# Tuning a nanobody against a phage tail assembly chaperone

The target was a phage tail assembly chaperone from Ralstonia solanacearum, possibly a single domain of the full protein. Its binding site combined helix, strand and loop surfaces, and the binder was a 115-residue nanobody.

Target: MSFKIALSETYRAPVEVTLPNEAGEAETSEFTAVFRRCTTTQLTELAEKSPRLVMAEVLAGWDGLVNGDGTAVPVTVDTRAALLEIPQALQALNQSFWTSVSTARAKN

Starting nanobody: QVQLQESGGGLVQPGGSLRLSCAASGSISSFYLMGWYRQPPGKQREWVATIIRGGGIDYADSVKGRFAISRDNAKNTVYLQMNDLKPEDTAVYYCNAVGPSGESWGQGTQVTVSS

In silico complex, binder last:
């Protein structure tokens, strides 16, 4: 398969979040993040920033994120901000992003 | 930073329609999401609708089937078509956007639904 020079402006990557439940047991859940496709120059600049600032710049949306009642979490200014305030979610998003750029495994 | 300007608000009778516009001072094609919030008198602002890059659209339950969000990238404008308006839709309506450079908000446009 030939390399395509005209890449999409965003791409999808899996996110795996592990949180303790009420019993103190680790629970792992998954959703899909939509990230901005960054140039090498942009990645160099992002590497100097905190996870919160990186996600503020590159997180374009998501699929498969649900509320406790199972309803989908819409992508809004408020839900995006709220997601990034959950420490384990921020960490998982950051891990997913840097994995996605370091492995050359872009979905699509 | 891109500036957003709402227009199209006004006084309308219950059951009526209005179309709000949100004009951006620059290109909207780079925003991850654009949307509408509203602030009813004496209440906290509440989410109304979002349109995301790639065309995905979502609405608050209270407006589903009555409101339609759309965008025109060539005009750098997002619209909110509001049909079957009810007194509880009375609010200041704000548009917003999020992109790589952060959030942008308009100053709002008043919608009043009164019999």
């Amino acid at each position: 398969m030939s390399f395509k020079i005209a890449l999409s402006e965003t791409y999808r990557a899996p996110v795996e979040v592990t949180l303790p439940n009420e019993a103190g047991e680790a629970e792992t859940s998954e959703f899909t993040a939509v990230f901005r496709r960054c140039t090498t120059t942009q990645l160099t600049e992002l590497a100097e920033k905190s996870p919160r600032l990186v996600m503020a710049e590159v997180l374009a949306g998501w699929d498969g994120l649900v509320n406790g009642d199972g309803t989908a979490v819409p992508v809004t200014v408020d839900t995006r901000a709220a997601l990034l305030e959950i420490p384990q979610a921020l960490q998982a998003l950051n891990q997913s992003f840097w994995t996605s750029v370091s492995t050359a495994r872009a979905k699509n | 930073q891109v500036q957003l300007q709402e227009s199209g608000g006004g006084l309308v009778q219950p059951g009526g329609s209005l179309r709000l516009s949100c004009a951006a001072s620059g290109s909207i094609s780079s925003f991850y999401l654009m949307g509408w919030y509203r602030q009813p008198p004496g209440k906290q602002r509440e989410w109304v609708a979002t349109i995301i890059r790639g065309g995905g659209i979502d609405y608050a339950d209270s407006v589903k089937g009555r409101f339609a969000i759309s965008r025109d990238n060539a005009k750098n404008t997002v619209y909110l078509q509001m049909n079957d308006l009810k007194p509880e839709d009375t609010a200041v309506y704000y548009c917003n956007a999020v992109g790589p450079s952060g959030e942008s908000w308009g100053q709002g446009t008043q919608v009043t639904v009164s019999s």

Numbering runs sequentially along each chain, without an antibody numbering scheme. On the target, the site took in E9 and T10, R36, the stretch from A56 to A60, the stretch from P74 to D78, and R80.

Every structure and outcome here came from computation, and none from a lab measurement. Each variant carried one substitution and was compared with the reference, the best design up to that point.

## Y32F

The binder was first modified through Y32F, and its predicted affinity held about steady. In CDR1, the tyrosine had nestled against target R36, E57, V58, L59 and A60, with a hydrogen bond to the E57 backbone. Phenylalanine lost that bond but kept the packing and also reached target R80, suggesting that the ring mattered more than its hydroxyl. The reference kept tyrosine.

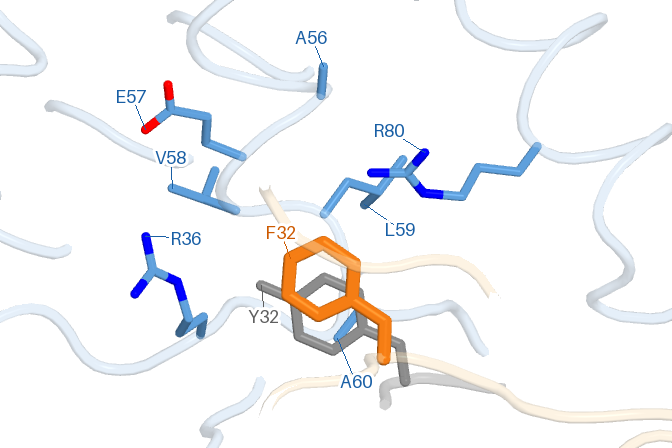
Y32F beside target R36, A56 to A60 and R80, with the old side chain gray, the new one orange and target residues blue. Here and below, any dashes link polar atoms that lie close in one sampled model; only those that persist from model to model count as bonds in the text.

## T50W

Basically, T50W pushed predicted binding far downward. The binder's CDR2 threonine had formed a hydrogen bond with the backbone of target V75, and with tryptophan there the complex could not be modelled reliably. A bulky indole was probably a poor substitute for a small hydroxyl-bearing side chain so close to the target's main chain.

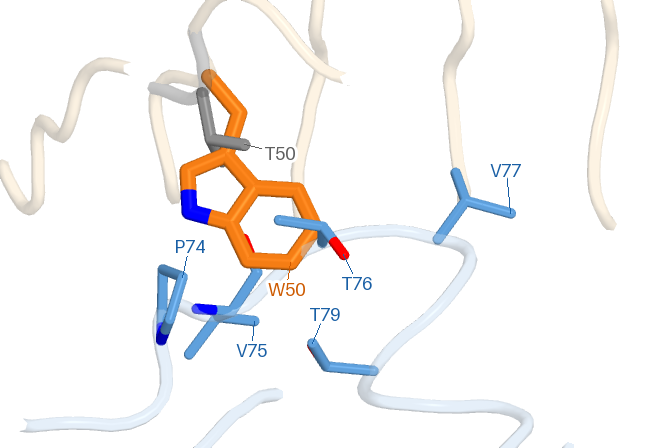
T50W laid onto the earlier design's pose, near target P74 to V77 and T79.

## D58Q

Introduced into the reference, D58Q produced a loss in predicted binding. The CDR2 aspartate had rested against target P74, whereas glutamine lay against V75 and hydrogen-bonded to its backbone. Binder Y37 gained a bond to the target's V77 backbone but lost its side-chain bond and packing with D78, and binder P100 shifted from target R36 to E57. The longer side chain may have unsettled more than it added.

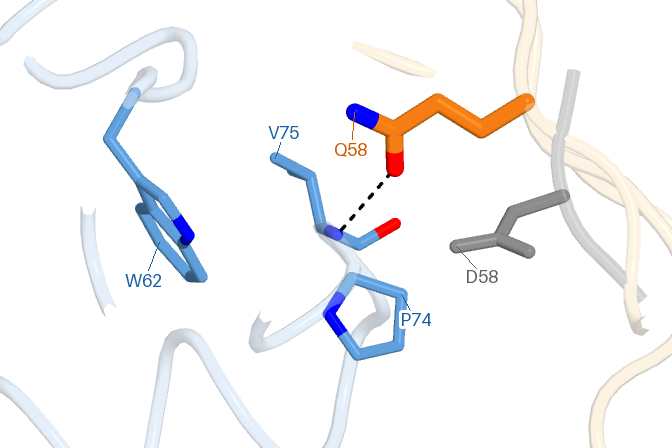
D58Q with target W62, P74 and V75.

## R53N

With R53N, the binder's computed affinity stayed roughly level. The CDR2 arginine had leaned on target E9 and formed a salt bridge with it, while asparagine only grazed E9 and T10. The charge pair apparently contributed little, as often happens when water competes for both partners. Arginine stayed in the reference.

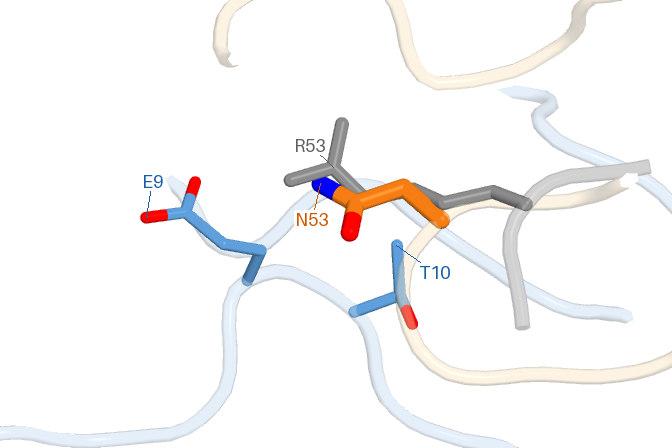
R53N with target E9 and T10.

## Y32W

Y32W basically sent expected binding steeply down. Where the binder's tyrosine had fitted against target R36 and E57 to A60, tryptophan yielded no dependable pose. Since phenylalanine had been tolerated, the likely problem was the size and shape of the double ring.

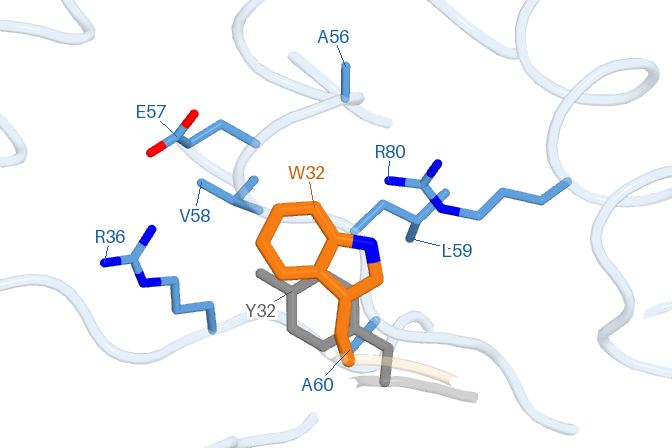
Y32W among target R36, A56 to A60 and R80.

## N96F

Placed in the reference, N96F produced a gain in predicted binding. The asparagine at the base of CDR3 had only brushed target V77, but phenylalanine packed against it. Binder Y37 also gained a hydrogen bond to the V77 backbone, while binder V98 lost its contact with that valine. Covering a nonpolar side chain with a ring instead of a polar amide plausibly explained the gain. This variant became the reference.

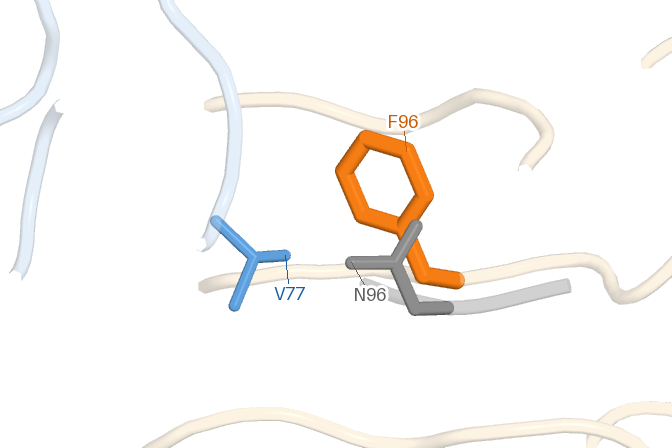
N96F beside target V77.

## Y32G

The next modification was Y32G, and the binder's modelled affinity fell. Glycine gave up the tyrosine's broad packing and hydrogen bond, leaving only a faint touch on target A60. Binder R53 picked up a contact with target T10, which seemingly could not make up for the missing ring.

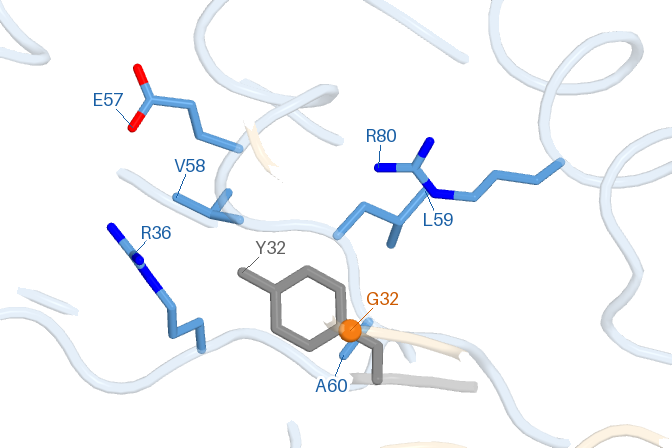
Y32G with target R36, E57 to A60 and R80.

## G99F

Basically, G99F drove predicted binding downward. The CDR3 glycine had skimmed target A56, and phenylalanine found no lasting contact with the target at all. So small a change in contacts did not explain the loss, though the loop may have needed glycine's backbone freedom next to binder P100.

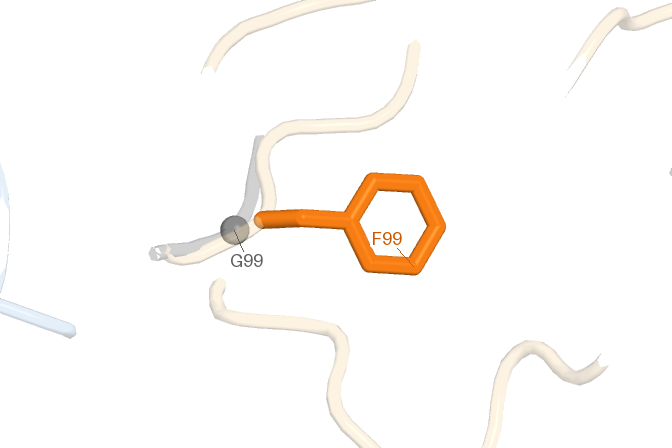
G99F, with no target residue close enough to draw.

## I57T

Introduced into the reference, I57T produced no real change in expected binding. Neither isoleucine nor threonine at this CDR2 position touched the target consistently, so the added polarity had little to act on. The substitution was not kept.

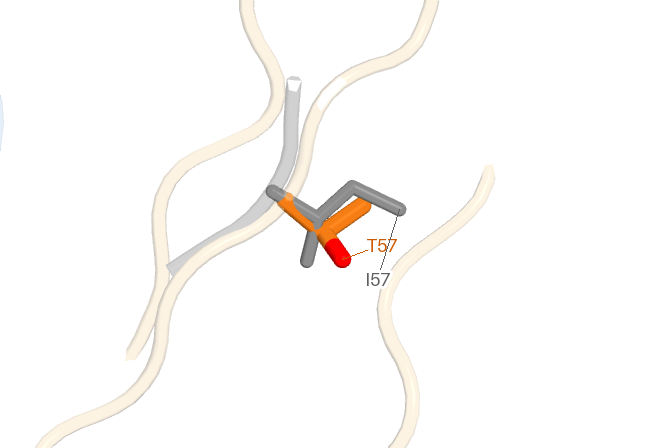
I57T, with no target residue within drawing range.

## R53K

When the binder was modified through R53K, its predicted affinity held about steady. Lysine preserved the arginine's salt bridge to target E9 and lay against that residue, while binder L33 lost contact with target T76. Swapping one positive side chain for another seemed to matter as little as removing the charge had, and arginine remained.

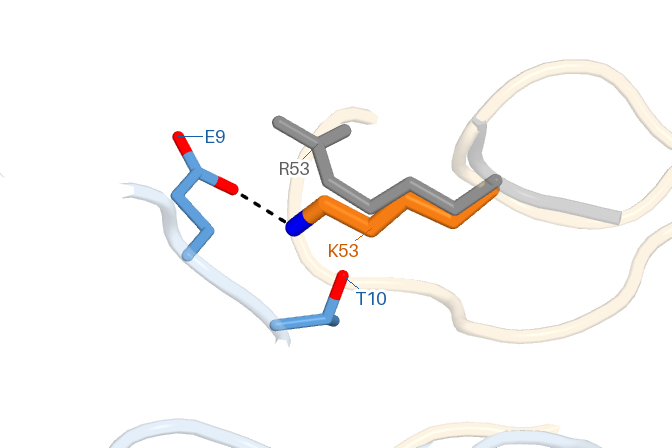
R53K with target E9 and T10.

## I52L

I52L basically moved predicted binding upward. Both isoleucine and leucine at this CDR2 position sat against target V75, so the contacts alone did not account for the gain. Leucine has the same volume but branches one carbon farther from the backbone, which may have let it fit the valine more comfortably. This variant, carrying both N96F and I52L, became the reference.

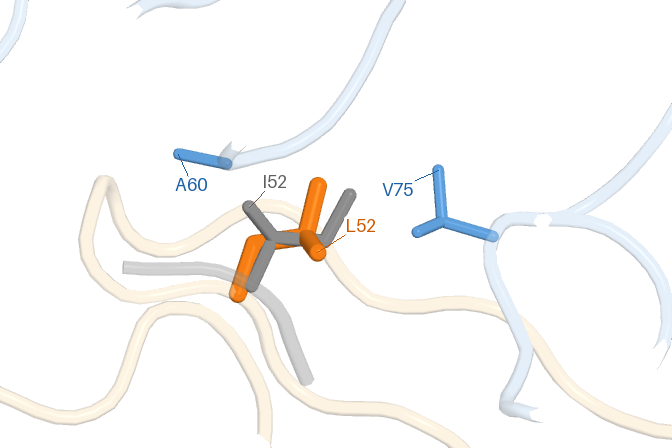
I52L beside target A60 and V75.

## Y32Q

Made in the new reference, Y32Q produced a large loss in computed binding. Glutamine kept the hydrogen bond to the target's E57 backbone, but of the tyrosine's packing partners only A60 remained. This was the mirror image of Y32F, keeping the bond without the ring, and it again pointed to the ring as the essential part.

Other contacts shifted too. Binder R53 moved toward target T10 and R36, easing off E9 and bringing like charges together, while binder D58 and V98 lost their hold on target P74 and R80, respectively. These knock-on changes may have deepened the loss.

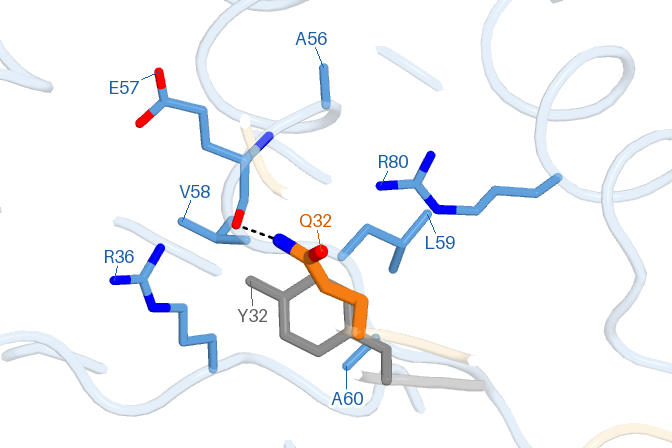
Y32Q among target R36, A56 to A60 and R80.

## D58I

With D58I, the binder's expected affinity dropped. The nanobody took up a different pose, in which isoleucine met target Q95 and W98 instead of the aspartate's partner, P74. As with glutamine, replacing this aspartate cost the P74 contact, hinting that the short acidic side chain helped keep the binder in register.

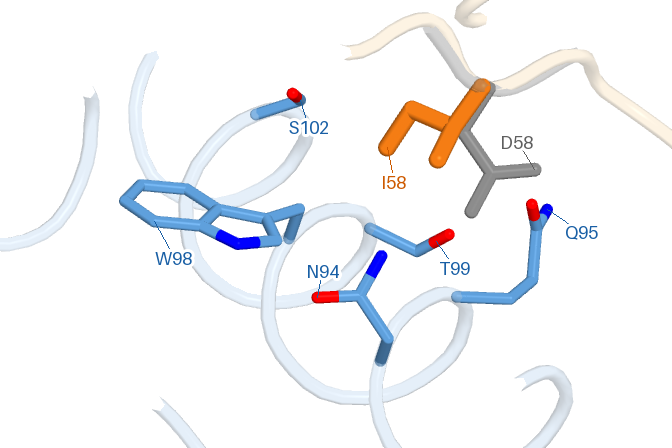
D58I near target N94, Q95, W98, T99 and S102, with the old binder laid onto the new pose.

## T50A

Basically, T50A pushed predicted binding sharply down. Alanine has no hydroxyl to offer the backbone of target V75, and no trustworthy pose emerged. With a larger and a smaller residue both faring badly, the binder appeared to depend on threonine's particular combination of size and hydrogen bonding.

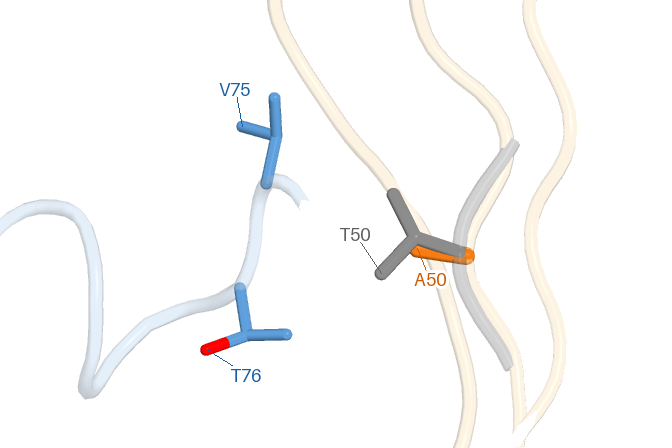
T50A laid onto the earlier design's pose, beside target V75 and T76.

## L52F

Introduced into the reference, L52F produced a large loss in predicted binding. The binder's leucine had sat against target V75, but phenylalanine left the complex without a reliable pose. The spot accepted both isoleucine and leucine, so a larger, rigid ring probably exceeded the room available.

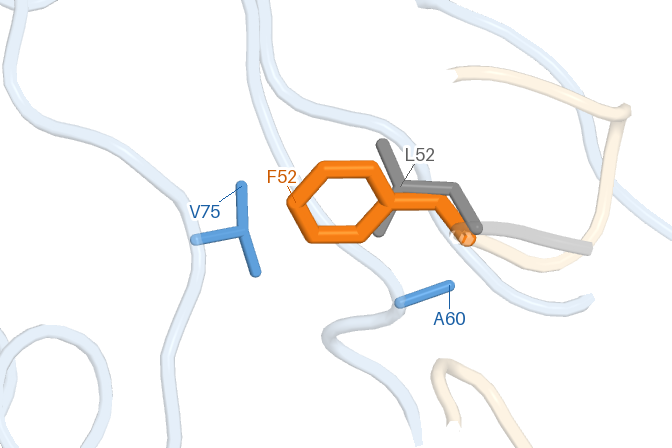
L52F laid onto the earlier design's pose, beside target A60 and V75.

## R53N on the updated reference

The binder was modified through R53N again, now alongside F96 and L52, and its modelled affinity stayed about level. The salt bridge to target E9 vanished, and asparagine made no persistent contact in its place. That reinforced the impression that the bridge was optional, although the reference kept it.

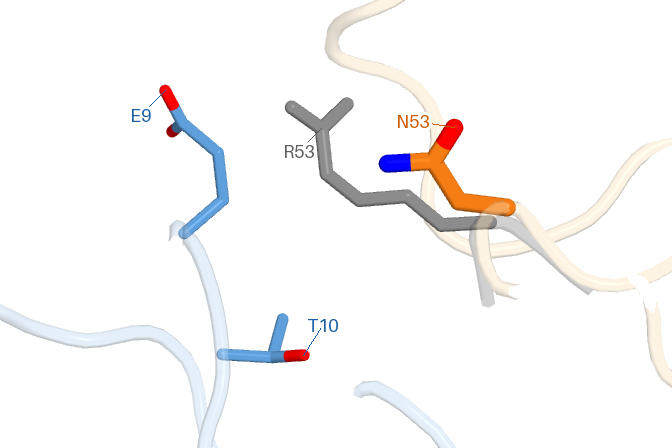
R53N on the updated reference, with target E9 and T10.

## S29N

S29N basically left predicted binding where it was. Serine and asparagine at this CDR1 position each made only glancing contact with target E9, as might be expected of small polar residues at the rim of an interface. Serine was retained.

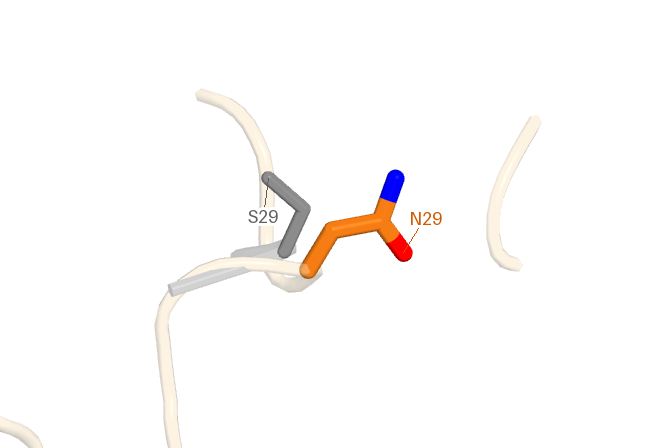
S29N, with no target residue near enough to show.

## Y32F on the updated reference

Returned to the binder in this newer background, Y32F produced essentially no net change in predicted binding. Phenylalanine again covered target R36 and E57 to A60 without the hydrogen bond. This time it did not reach target R80, so that extra contact was apparently not needed to match tyrosine. The reference stayed as it was.

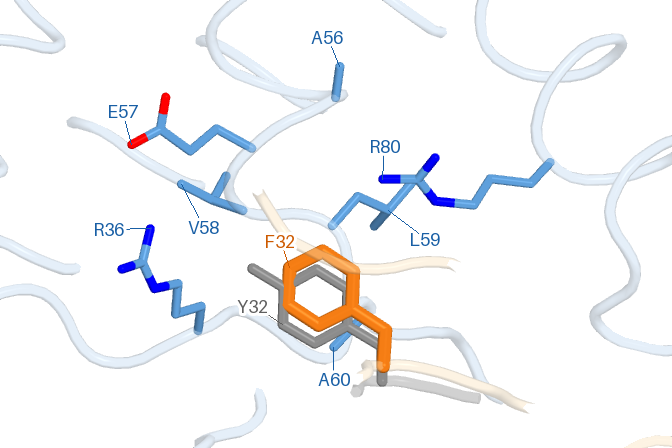
Y32F on the updated reference, among target R36, A56 to A60 and R80.

## The final design

The best design overall carried N96F and I52L. Its predicted binding was far better than that of the starting nanobody, and its interface was modelled with confidence.

Final nanobody: QVQLQESGGGLVQPGGSLRLSCAASGSISSFYLMGWYRQPPGKQREWVATILRGGGIDYADSVKGRFAISRDNAKNTVYLQMNDLKPEDTAVYYCFAVGPSGESWGQGTQVTVSS

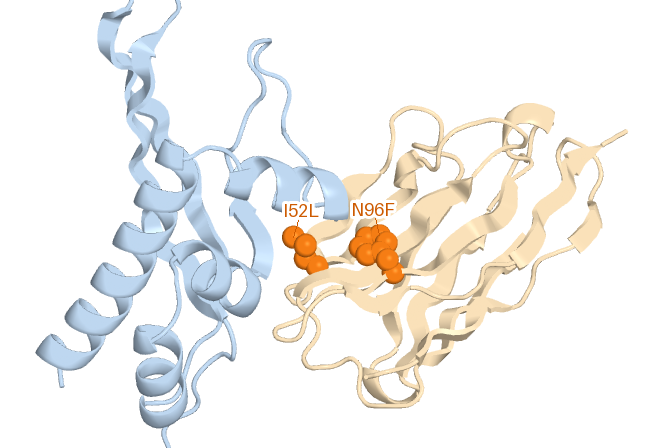
The final complex, with the target pale blue, the binder pale orange and the side chains that differ from the start as orange spheres.

## What this target wants from a binder

The predictions favored a single aromatic ring, tyrosine or phenylalanine, at binder position 32, lying against target R36 and E57 to A60. Along the target's P74 to D78 stretch, they favored aspartate at binder position 58 beside P74, threonine at 50 bonding to the V75 backbone, leucine at 52 against V75, and phenylalanine at 96 over V77.

Binder L33 and the framework residues Y37, W47 and W105 also lined that stretch, while binder V98 and P100 met target R80 and R36, respectively. None of these was varied, so their importance remained untested. Binder positions 29, 53 and 57 tolerated the substitutions tried, even when that meant losing the salt bridge to target E9.

The predictions disfavored extra bulk at binder positions 32, 50 and 52, removing the ring at 32 or the hydroxyl at 50, glutamine or isoleucine at 58, and phenylalanine in place of G99. Overall, they favored closely fitted nonpolar side chains around target V75 and V77, with the ring at binder position 32 and the threonine at 50 preserved.